# Fitting a helical minibinder to a SnoaL-like protein

The target is a SnoaL-like domain-containing protein from Cyanophyceae, possibly one domain of a longer chain. Its site combines helices, strands and loops, with both hydrophobic and polar side chains.

Target sequence: MFHCYSQAQITVLRNTVVDMGFEEGIAPSKYPTEAEPLFAREQPASTKVTIEGVTEPTVLKYIEALNTDNFEAALALFTPDGALQPPFQKPIVGRDAIGAYMRTEAQGLNIMPSGGISEVLPDGSKQIKVTGKVQTPWFGVQIGMNIGWRFLLNSEGKIFFVAIDMLASPEELMNYPAA

The starting minibinder has 75 residues and meets the site with two helices: SNLSPEEREEIVEEAREFMREIKRYIEELLRLRRRMREEGGESEEDEEEEERLDQVIGYLIMAYRELRRIIRENQ

All structures and binding outcomes here come from computer models, and none has been measured. Each design mutates the best one so far, called the parent. Residues belong to the binder unless marked as the target's.

## 1. E50F/E51D/M62F

Problem: Does E50F/E51D/M62F raise, lower or preserve predicted binding?

Solution: It preserves it, and the parent stays. On helix 2, D51 trades a hydrogen bond to target N146 for a salt bridge with target K133. F62 keeps methionine's contacts with target P87, M145 and M166 but loses target F88. Position 50 makes no lasting contact either way.

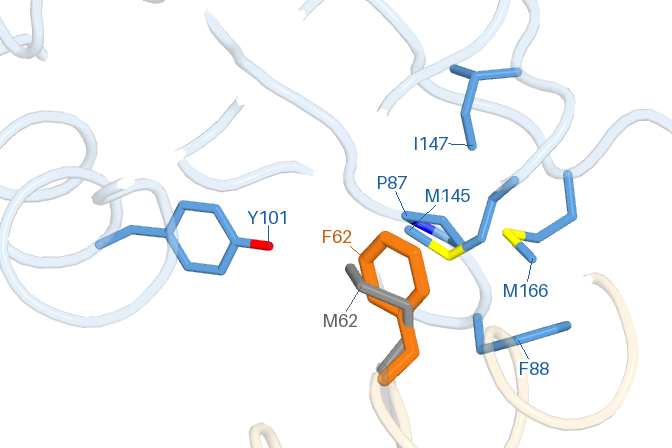
M62F near target P87, F88, M145 and M166, with the old side chain gray, the new one orange and target residues blue. Here and below, any dashes link polar atoms that lie close in one sampled model; the text follows the consensus of the predictions, so the two can differ.

## 2. R65F

Problem: Does R65F make a better or a worse predicted binder?

Solution: A far worse one. R65, on helix 2, hydrogen-bonds to target T136 and the backbone of target P137, which phenylalanine's side chain cannot do. The mutant cannot be placed reliably on the target, so the cause remains uncertain.

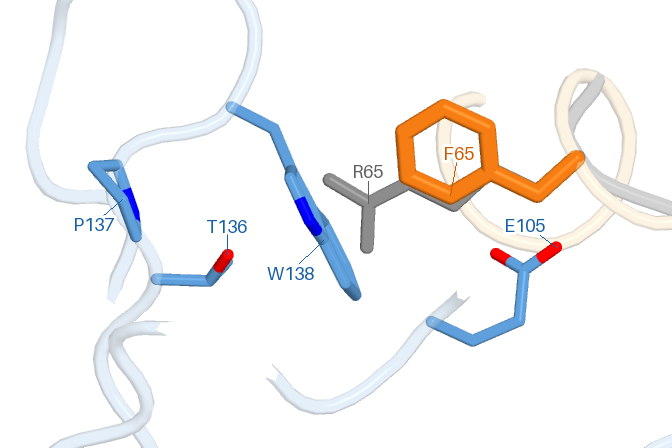
R65F with target E105, T136, P137 and W138.

## 3. R65I

Problem: Would R65I be expected to mature affinity?

Solution: No, predicted affinity stays flat, and the parent is kept. Isoleucine gives up the same hydrogen bonds but rests against target E105 and W138. Those bonds therefore look replaceable, and phenylalanine's trouble may be its size or shape.

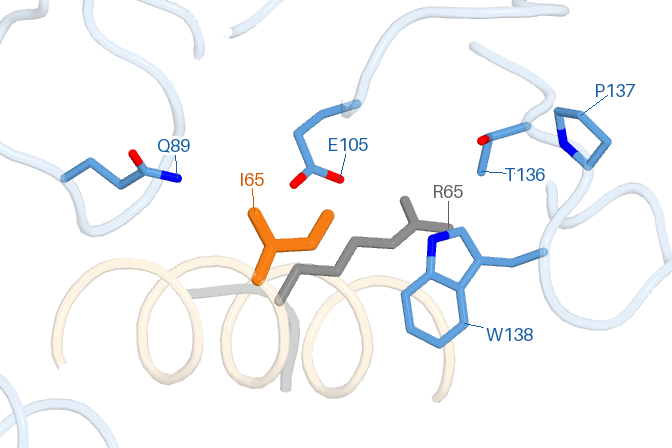
R65I beside target E105, T136 and W138.

## 4. Y25A/G58F/A63M

Problem: True or false: Y25A/G58F/A63M changes predicted binding very little.

Solution: False; it deteriorates. On helix 1, A25 keeps target V17 but loses target F22 and I26. On helix 2, two small residues grow: F58 presses into the target patch around W138 and M145, and M63 reaches target Y5, I10 and L13. The binder shifts, and I11 and E14 lose their packing. No single mutation can be blamed.

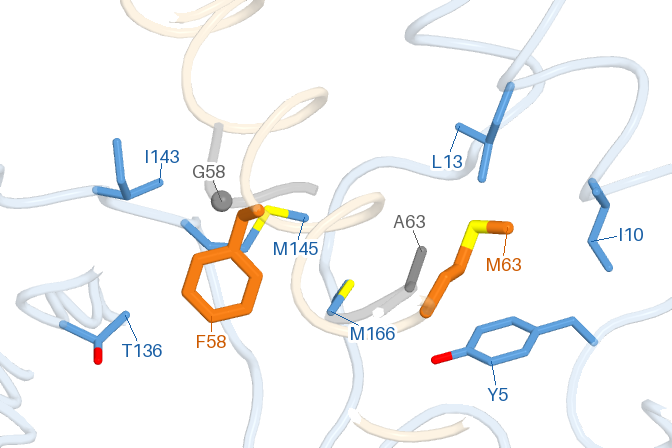
G58F and A63M among target Y5, L13, I143 and M145.

## 5. E21S/E28Q/R31Y

Problem: Does E21S/E28Q/R31Y bring a predicted gain in affinity?

Solution: No, it is essentially unchanged, so the parent stays. Along helix 1, S21 loses the salt bridge to target R14, Q28 meets target Y31, and position 31 remains peripheral. E14 picks up a bridge to target R14, which may compensate.

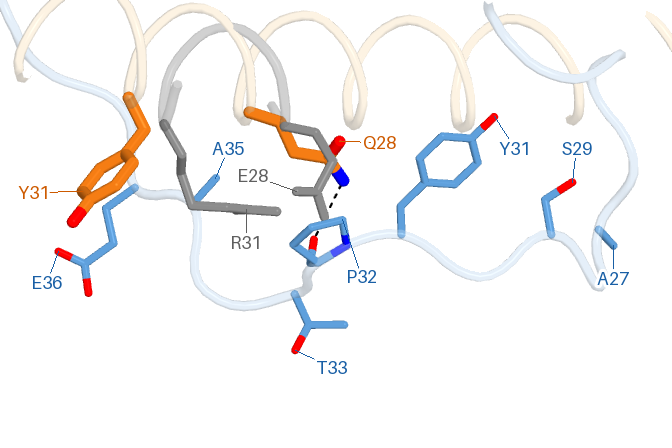
E28Q and R31Y near target S29, Y31 and E36.

## 6. R31E/M62F/E66A

Problem: Does R31E/M62F/E66A leave predicted binding unchanged?

Solution: No, it goes up, and this becomes the parent. F62 keeps methionine's hydrophobic partners and adds target I147. A66 still touches target Q89 but gives up the hydrogen bond to it, while E31 has no stable partner. The binder shifts, and R65 forms a salt bridge with target E105.

M62F also appears in design 1 without a predicted gain, so the ring may need a smaller neighbour one turn away at 66, though nothing here isolates that.

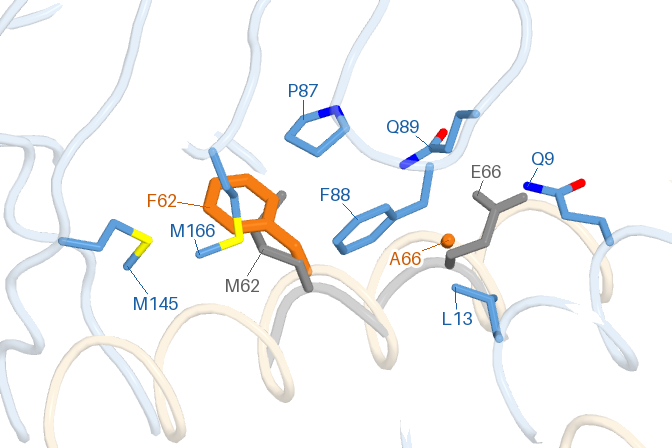
M62F and E66A with target P87, F88, Q89 and M145.

## 7. I11T/E31D/R68K

Problem: Is I11T/E31D/R68K predicted to raise, lower or preserve binding?

Solution: To preserve it, so the parent stays. T11 replaces packing against target S6 and Q7 with a hydrogen bond to the latter, K68 keeps the salt bridge to target E105, and position 31 remains unengaged. Although the binder moves, these look like even exchanges.

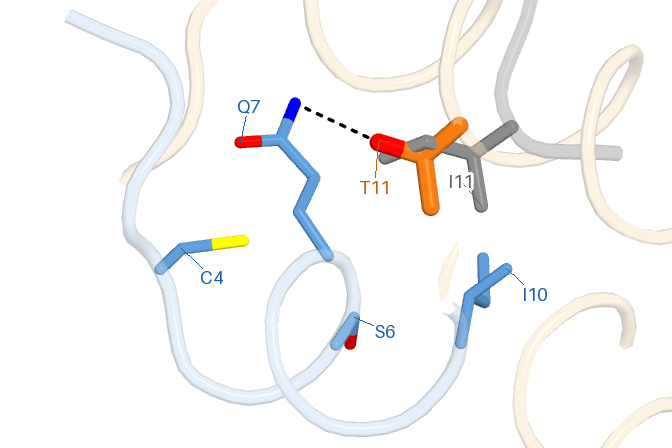
I11T beside target S6, Q7 and I10.

## 8. A63M

Problem: Is the modelled binder better or worse with A63M?

Solution: Better, and M63 is carried forward. Alanine only grazes target L13 and F88, whereas methionine packs against both, plus target T16, V17 and M20. Its flexible, nonpolar chain probably fills spare room along the target helix. The binder also settles differently, with E14 bridging to target R14. Design 4 contains this same mutation, so its effect can evidently be masked or altered by context.

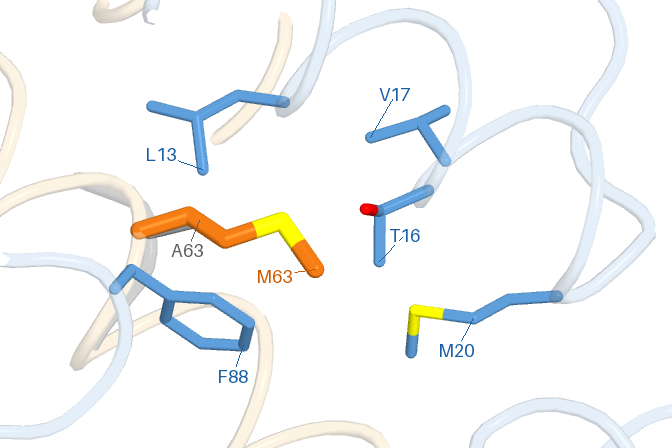
A63M among target L13, T16, V17, M20 and F88.

## 9. Y25F/M63A/A66P

Problem: Would Y25F/M63A/A66P count as affinity maturation in the model?

Solution: No, it sharply erodes predicted affinity. The binder shifts, F25 loses target F22, and A63 keeps only target F88, undoing the previous step. P66 still meets target Q89, but proline lacks a backbone amide hydrogen and may distort helix 2. All three could contribute.

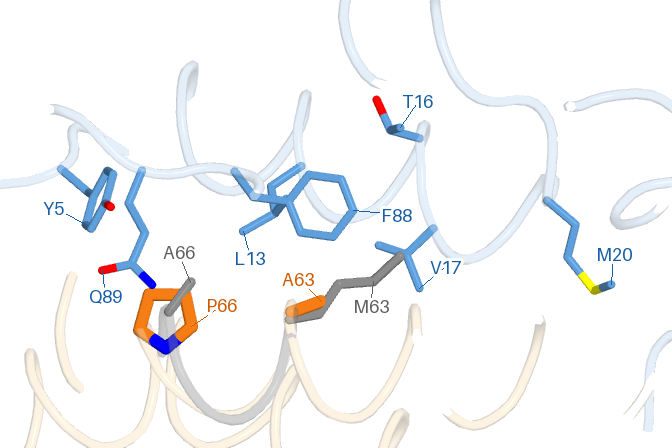
M63A and A66P near target L13, M20, F88 and Q89.

## 10. K23Q/E51D/V56S

Problem: True or false: K23Q/E51D/V56S hardly alters predicted binding.

Solution: True, and the parent stays. Q23 draws back from target W138 and F139, and S56 gives up valine's packing against target M20, F22 and L173. A salt bridge from D51 to target K133 may offset those losses.

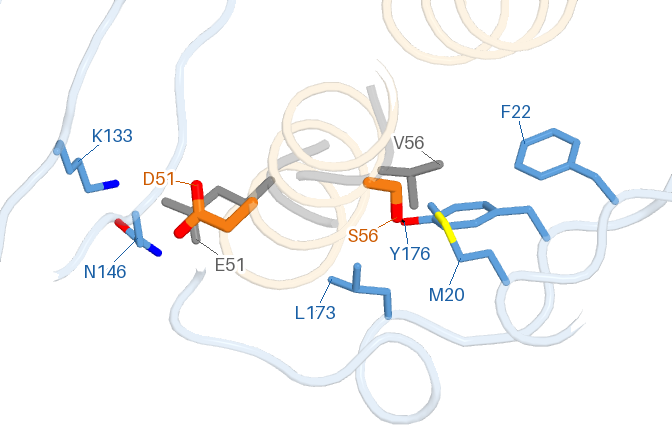
V56S and E51D with target M20, F22, K133 and L173.

## 11. I26L/R52Y/A66L

Problem: Is a gain in affinity predicted for I26L/R52Y/A66L?

Solution: No, a reduction is. Residue 26 moves from target W138 to F139. Y52 exchanges arginine's contacts with target E172 and Y176 for a hydrogen bond to the backbone of target M20. L66 reaches target Y5 and L13, and its bulk may contribute to a shift that separates I11 from target Q7.

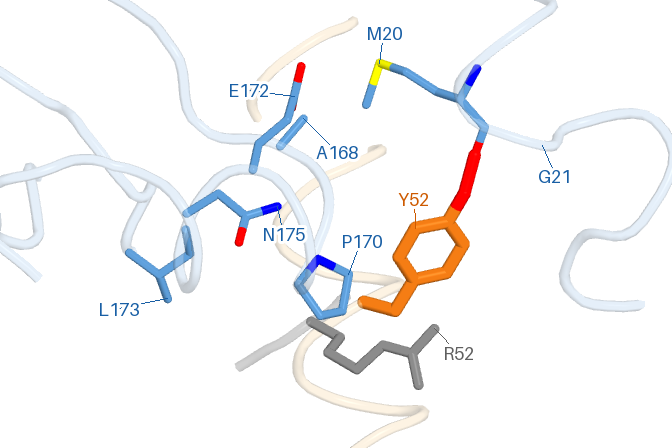
R52Y near target M20, E172 and L173.

## 12. E31R

Problem: Does E31R leave computed binding where it is?

Solution: Yes, about unchanged, and the parent keeps E31. Neither side chain holds a steady contact here. Since restoring arginine matters so little, the predicted gain in design 6 probably comes from M62F, E66A or both.

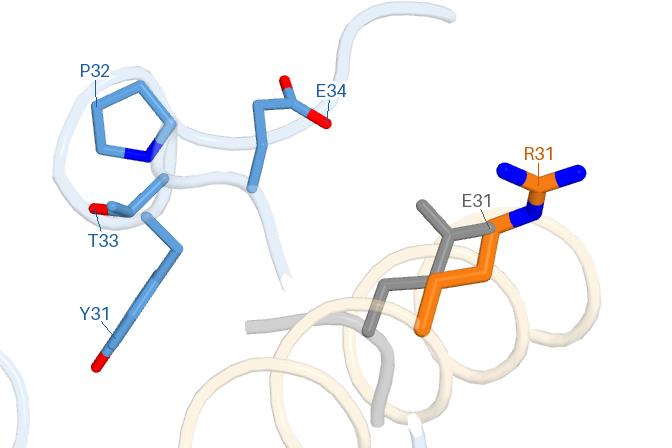
E31R beside target Y31, P32, T33 and E34.

## 13. V56L

Problem: Does modelled binding rise, fall or hold with V56L?

Solution: It holds, and V56 stays. Leucine keeps target L173 and trades target M20 and F22 for M174. Together with the serine in design 10, this suggests a tolerant position.

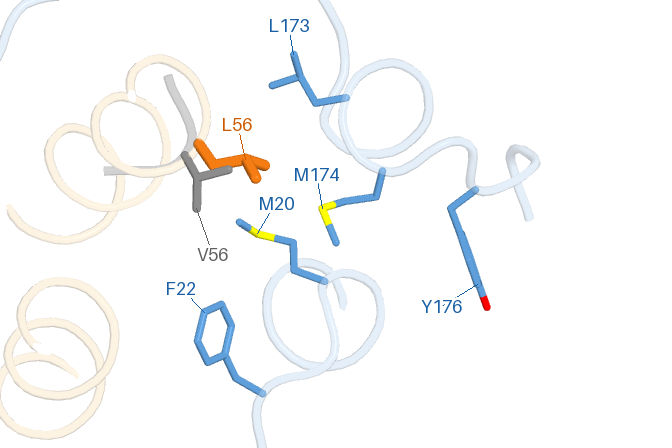
V56L among target M20, F22, L173 and M174.

## 14. Y59A/I61G/R65Q

Problem: Does Y59A/I61G/R65Q turn the parent into a better or a worse predicted binder?

Solution: A better one, which becomes the parent. A59 keeps target F88 and M166 but sheds tyrosine's other contacts, including a hydrogen bond to the backbone of target A168. G61 only brushes the target, where isoleucine packs against its W138 and I143. Q65 gives up the salt bridge to target E105, hydrogen-bonds to target Y101 and lies against target W138.

The lost contacts do not explain a gain. Less bulk may let helix 2 sit more comfortably, or glutamine may suit this partly polar spot, but the effects cannot be separated.

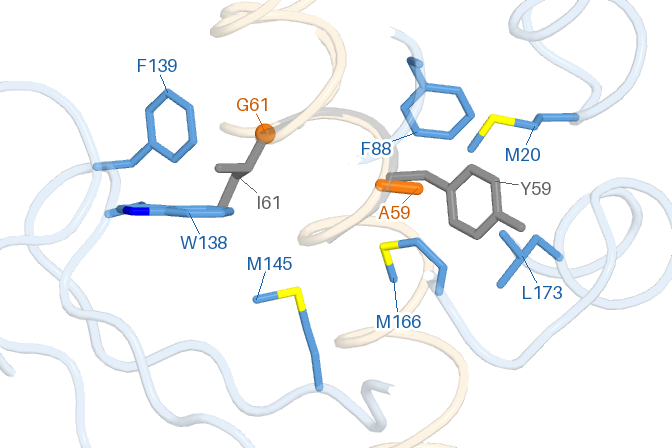
Y59A and I61G with target F88, W138, F139 and M166.

## 15. G58E/L60Q/I70L

Problem: Should G58E/L60Q/I70L be expected to mature affinity?

Solution: No, predicted affinity falls steeply. In the parent, G58 lies close to target W138, I143, M145 and M166, L60 contacts target M20 and F22, and I70 meets target Q9 and I10. Placing a charge and an amide against hydrophobic surfaces is probably costly, but the mutant yields no trustworthy complex to confirm this.

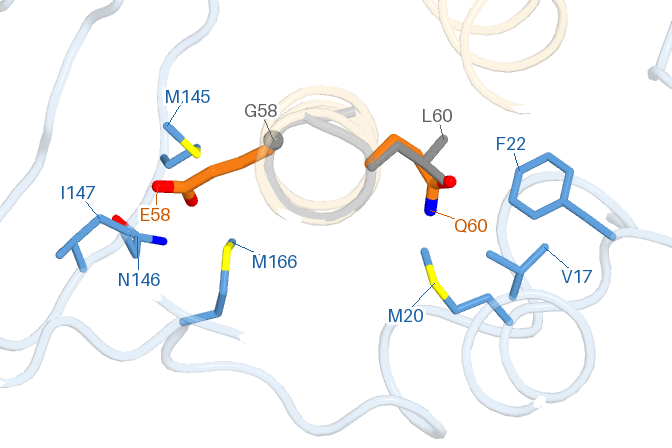
L60Q and G58E, laid onto the parent's pose, near target M20, F22, M145 and M166.

## 16. I11L/E21Q/Y25W

Problem: True or false: I11L/E21Q/Y25W makes little difference to computed binding.

Solution: True, so the parent stays. L11 adds target I10, Q21 loses the salt bridge to target R14, and W25 keeps target V17 and F22 while releasing target I26 and P28. Another large aromatic seems acceptable at 25, and a new bridge from E73 to target K90 may help balance the losses.

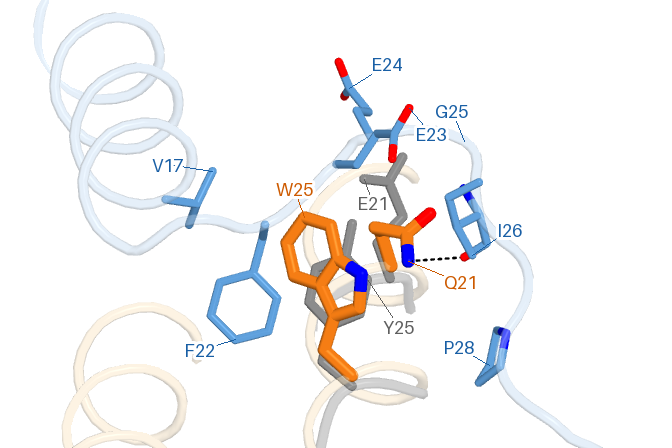
Y25W and E21Q beside target V17, F22, G25 and I26.

## 17. A15V/L53I/F62H

Problem: Does A15V/L53I/F62H gain affinity in the model?

Solution: No, predicted affinity drops greatly. Positions 15 and 53 have only marginal contacts to lose. F62, however, nestles among target P87, F88, W138, M145, I147 and M166, whereas H62 touches only target Y31 in a shifted complex. The more polar ring is the likeliest cause, although it is not tested alone.

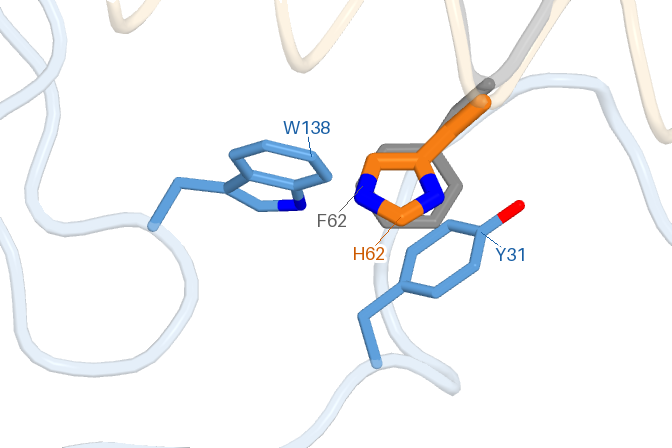
F62H, with the old binder laid onto the new pose, near target Y31 and W138.

## 18. G58I

Problem: Does G58I leave predicted binding unchanged?

Solution: No, it goes down. Isoleucine packs against target W138, I143 and M145, which glycine merely skims, but E51 loses its salt bridge to target K133 and Q55 loses target N146. The branched side chain may wedge this stretch of helix away. Phenylalanine and glutamate at 58 also appear in poorer designs, consistent with limited room.

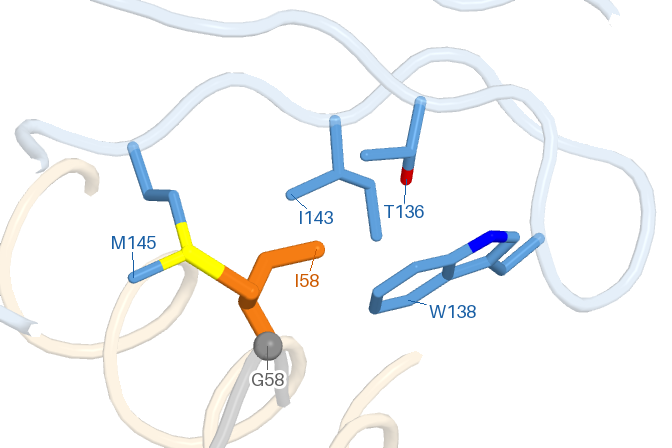
G58I among target T136, W138, I143 and M145.

## What this target wants

Design 14 is the best overall and is predicted to bind far better than the start. It carries R31E/Y59A/I61G/M62F/A63M/R65Q/E66A.

Final sequence: SNLSPEEREEIVEEAREFMREIKRYIEELLELRRRMREEGGESEEDEEEEERLDQVIGALGFMYQALRRIIRENQ

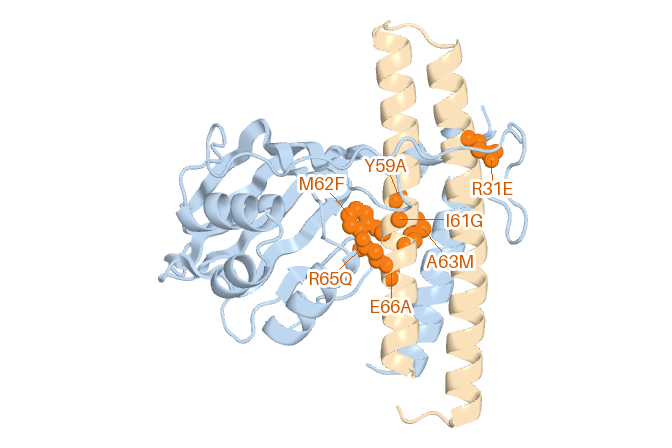
The final complex, with the target pale blue, the binder pale orange and side chains that differ from the start as orange spheres.

The predictions favor a hydrophobic centre on helix 2: phenylalanine at 62 against the target's strands and loops, methionine at 63 along the target helix bearing L13, and leucine at 60 on target M20 and F22. Of these, only M63 has its benefit shown in isolation. They also favor small residues nearby, most clearly glycine at 58, while A59, G61 and A66 arrive only in combinations.

On helix 1, the aromatic F18 and Y25 cover the surface around target V17. Polar contacts complete the modelled interface: Q65 with target Y101, a positive charge at 68 with target E105, and glutamate at 14 or 21 with target R14. Positions 11, 31 and 56 tolerate the substitutions tried.

The predictions argue against bulk at 58 and phenylalanine at 65. Less directly, they also discourage polar side chains at 60 or 62 and proline at 66.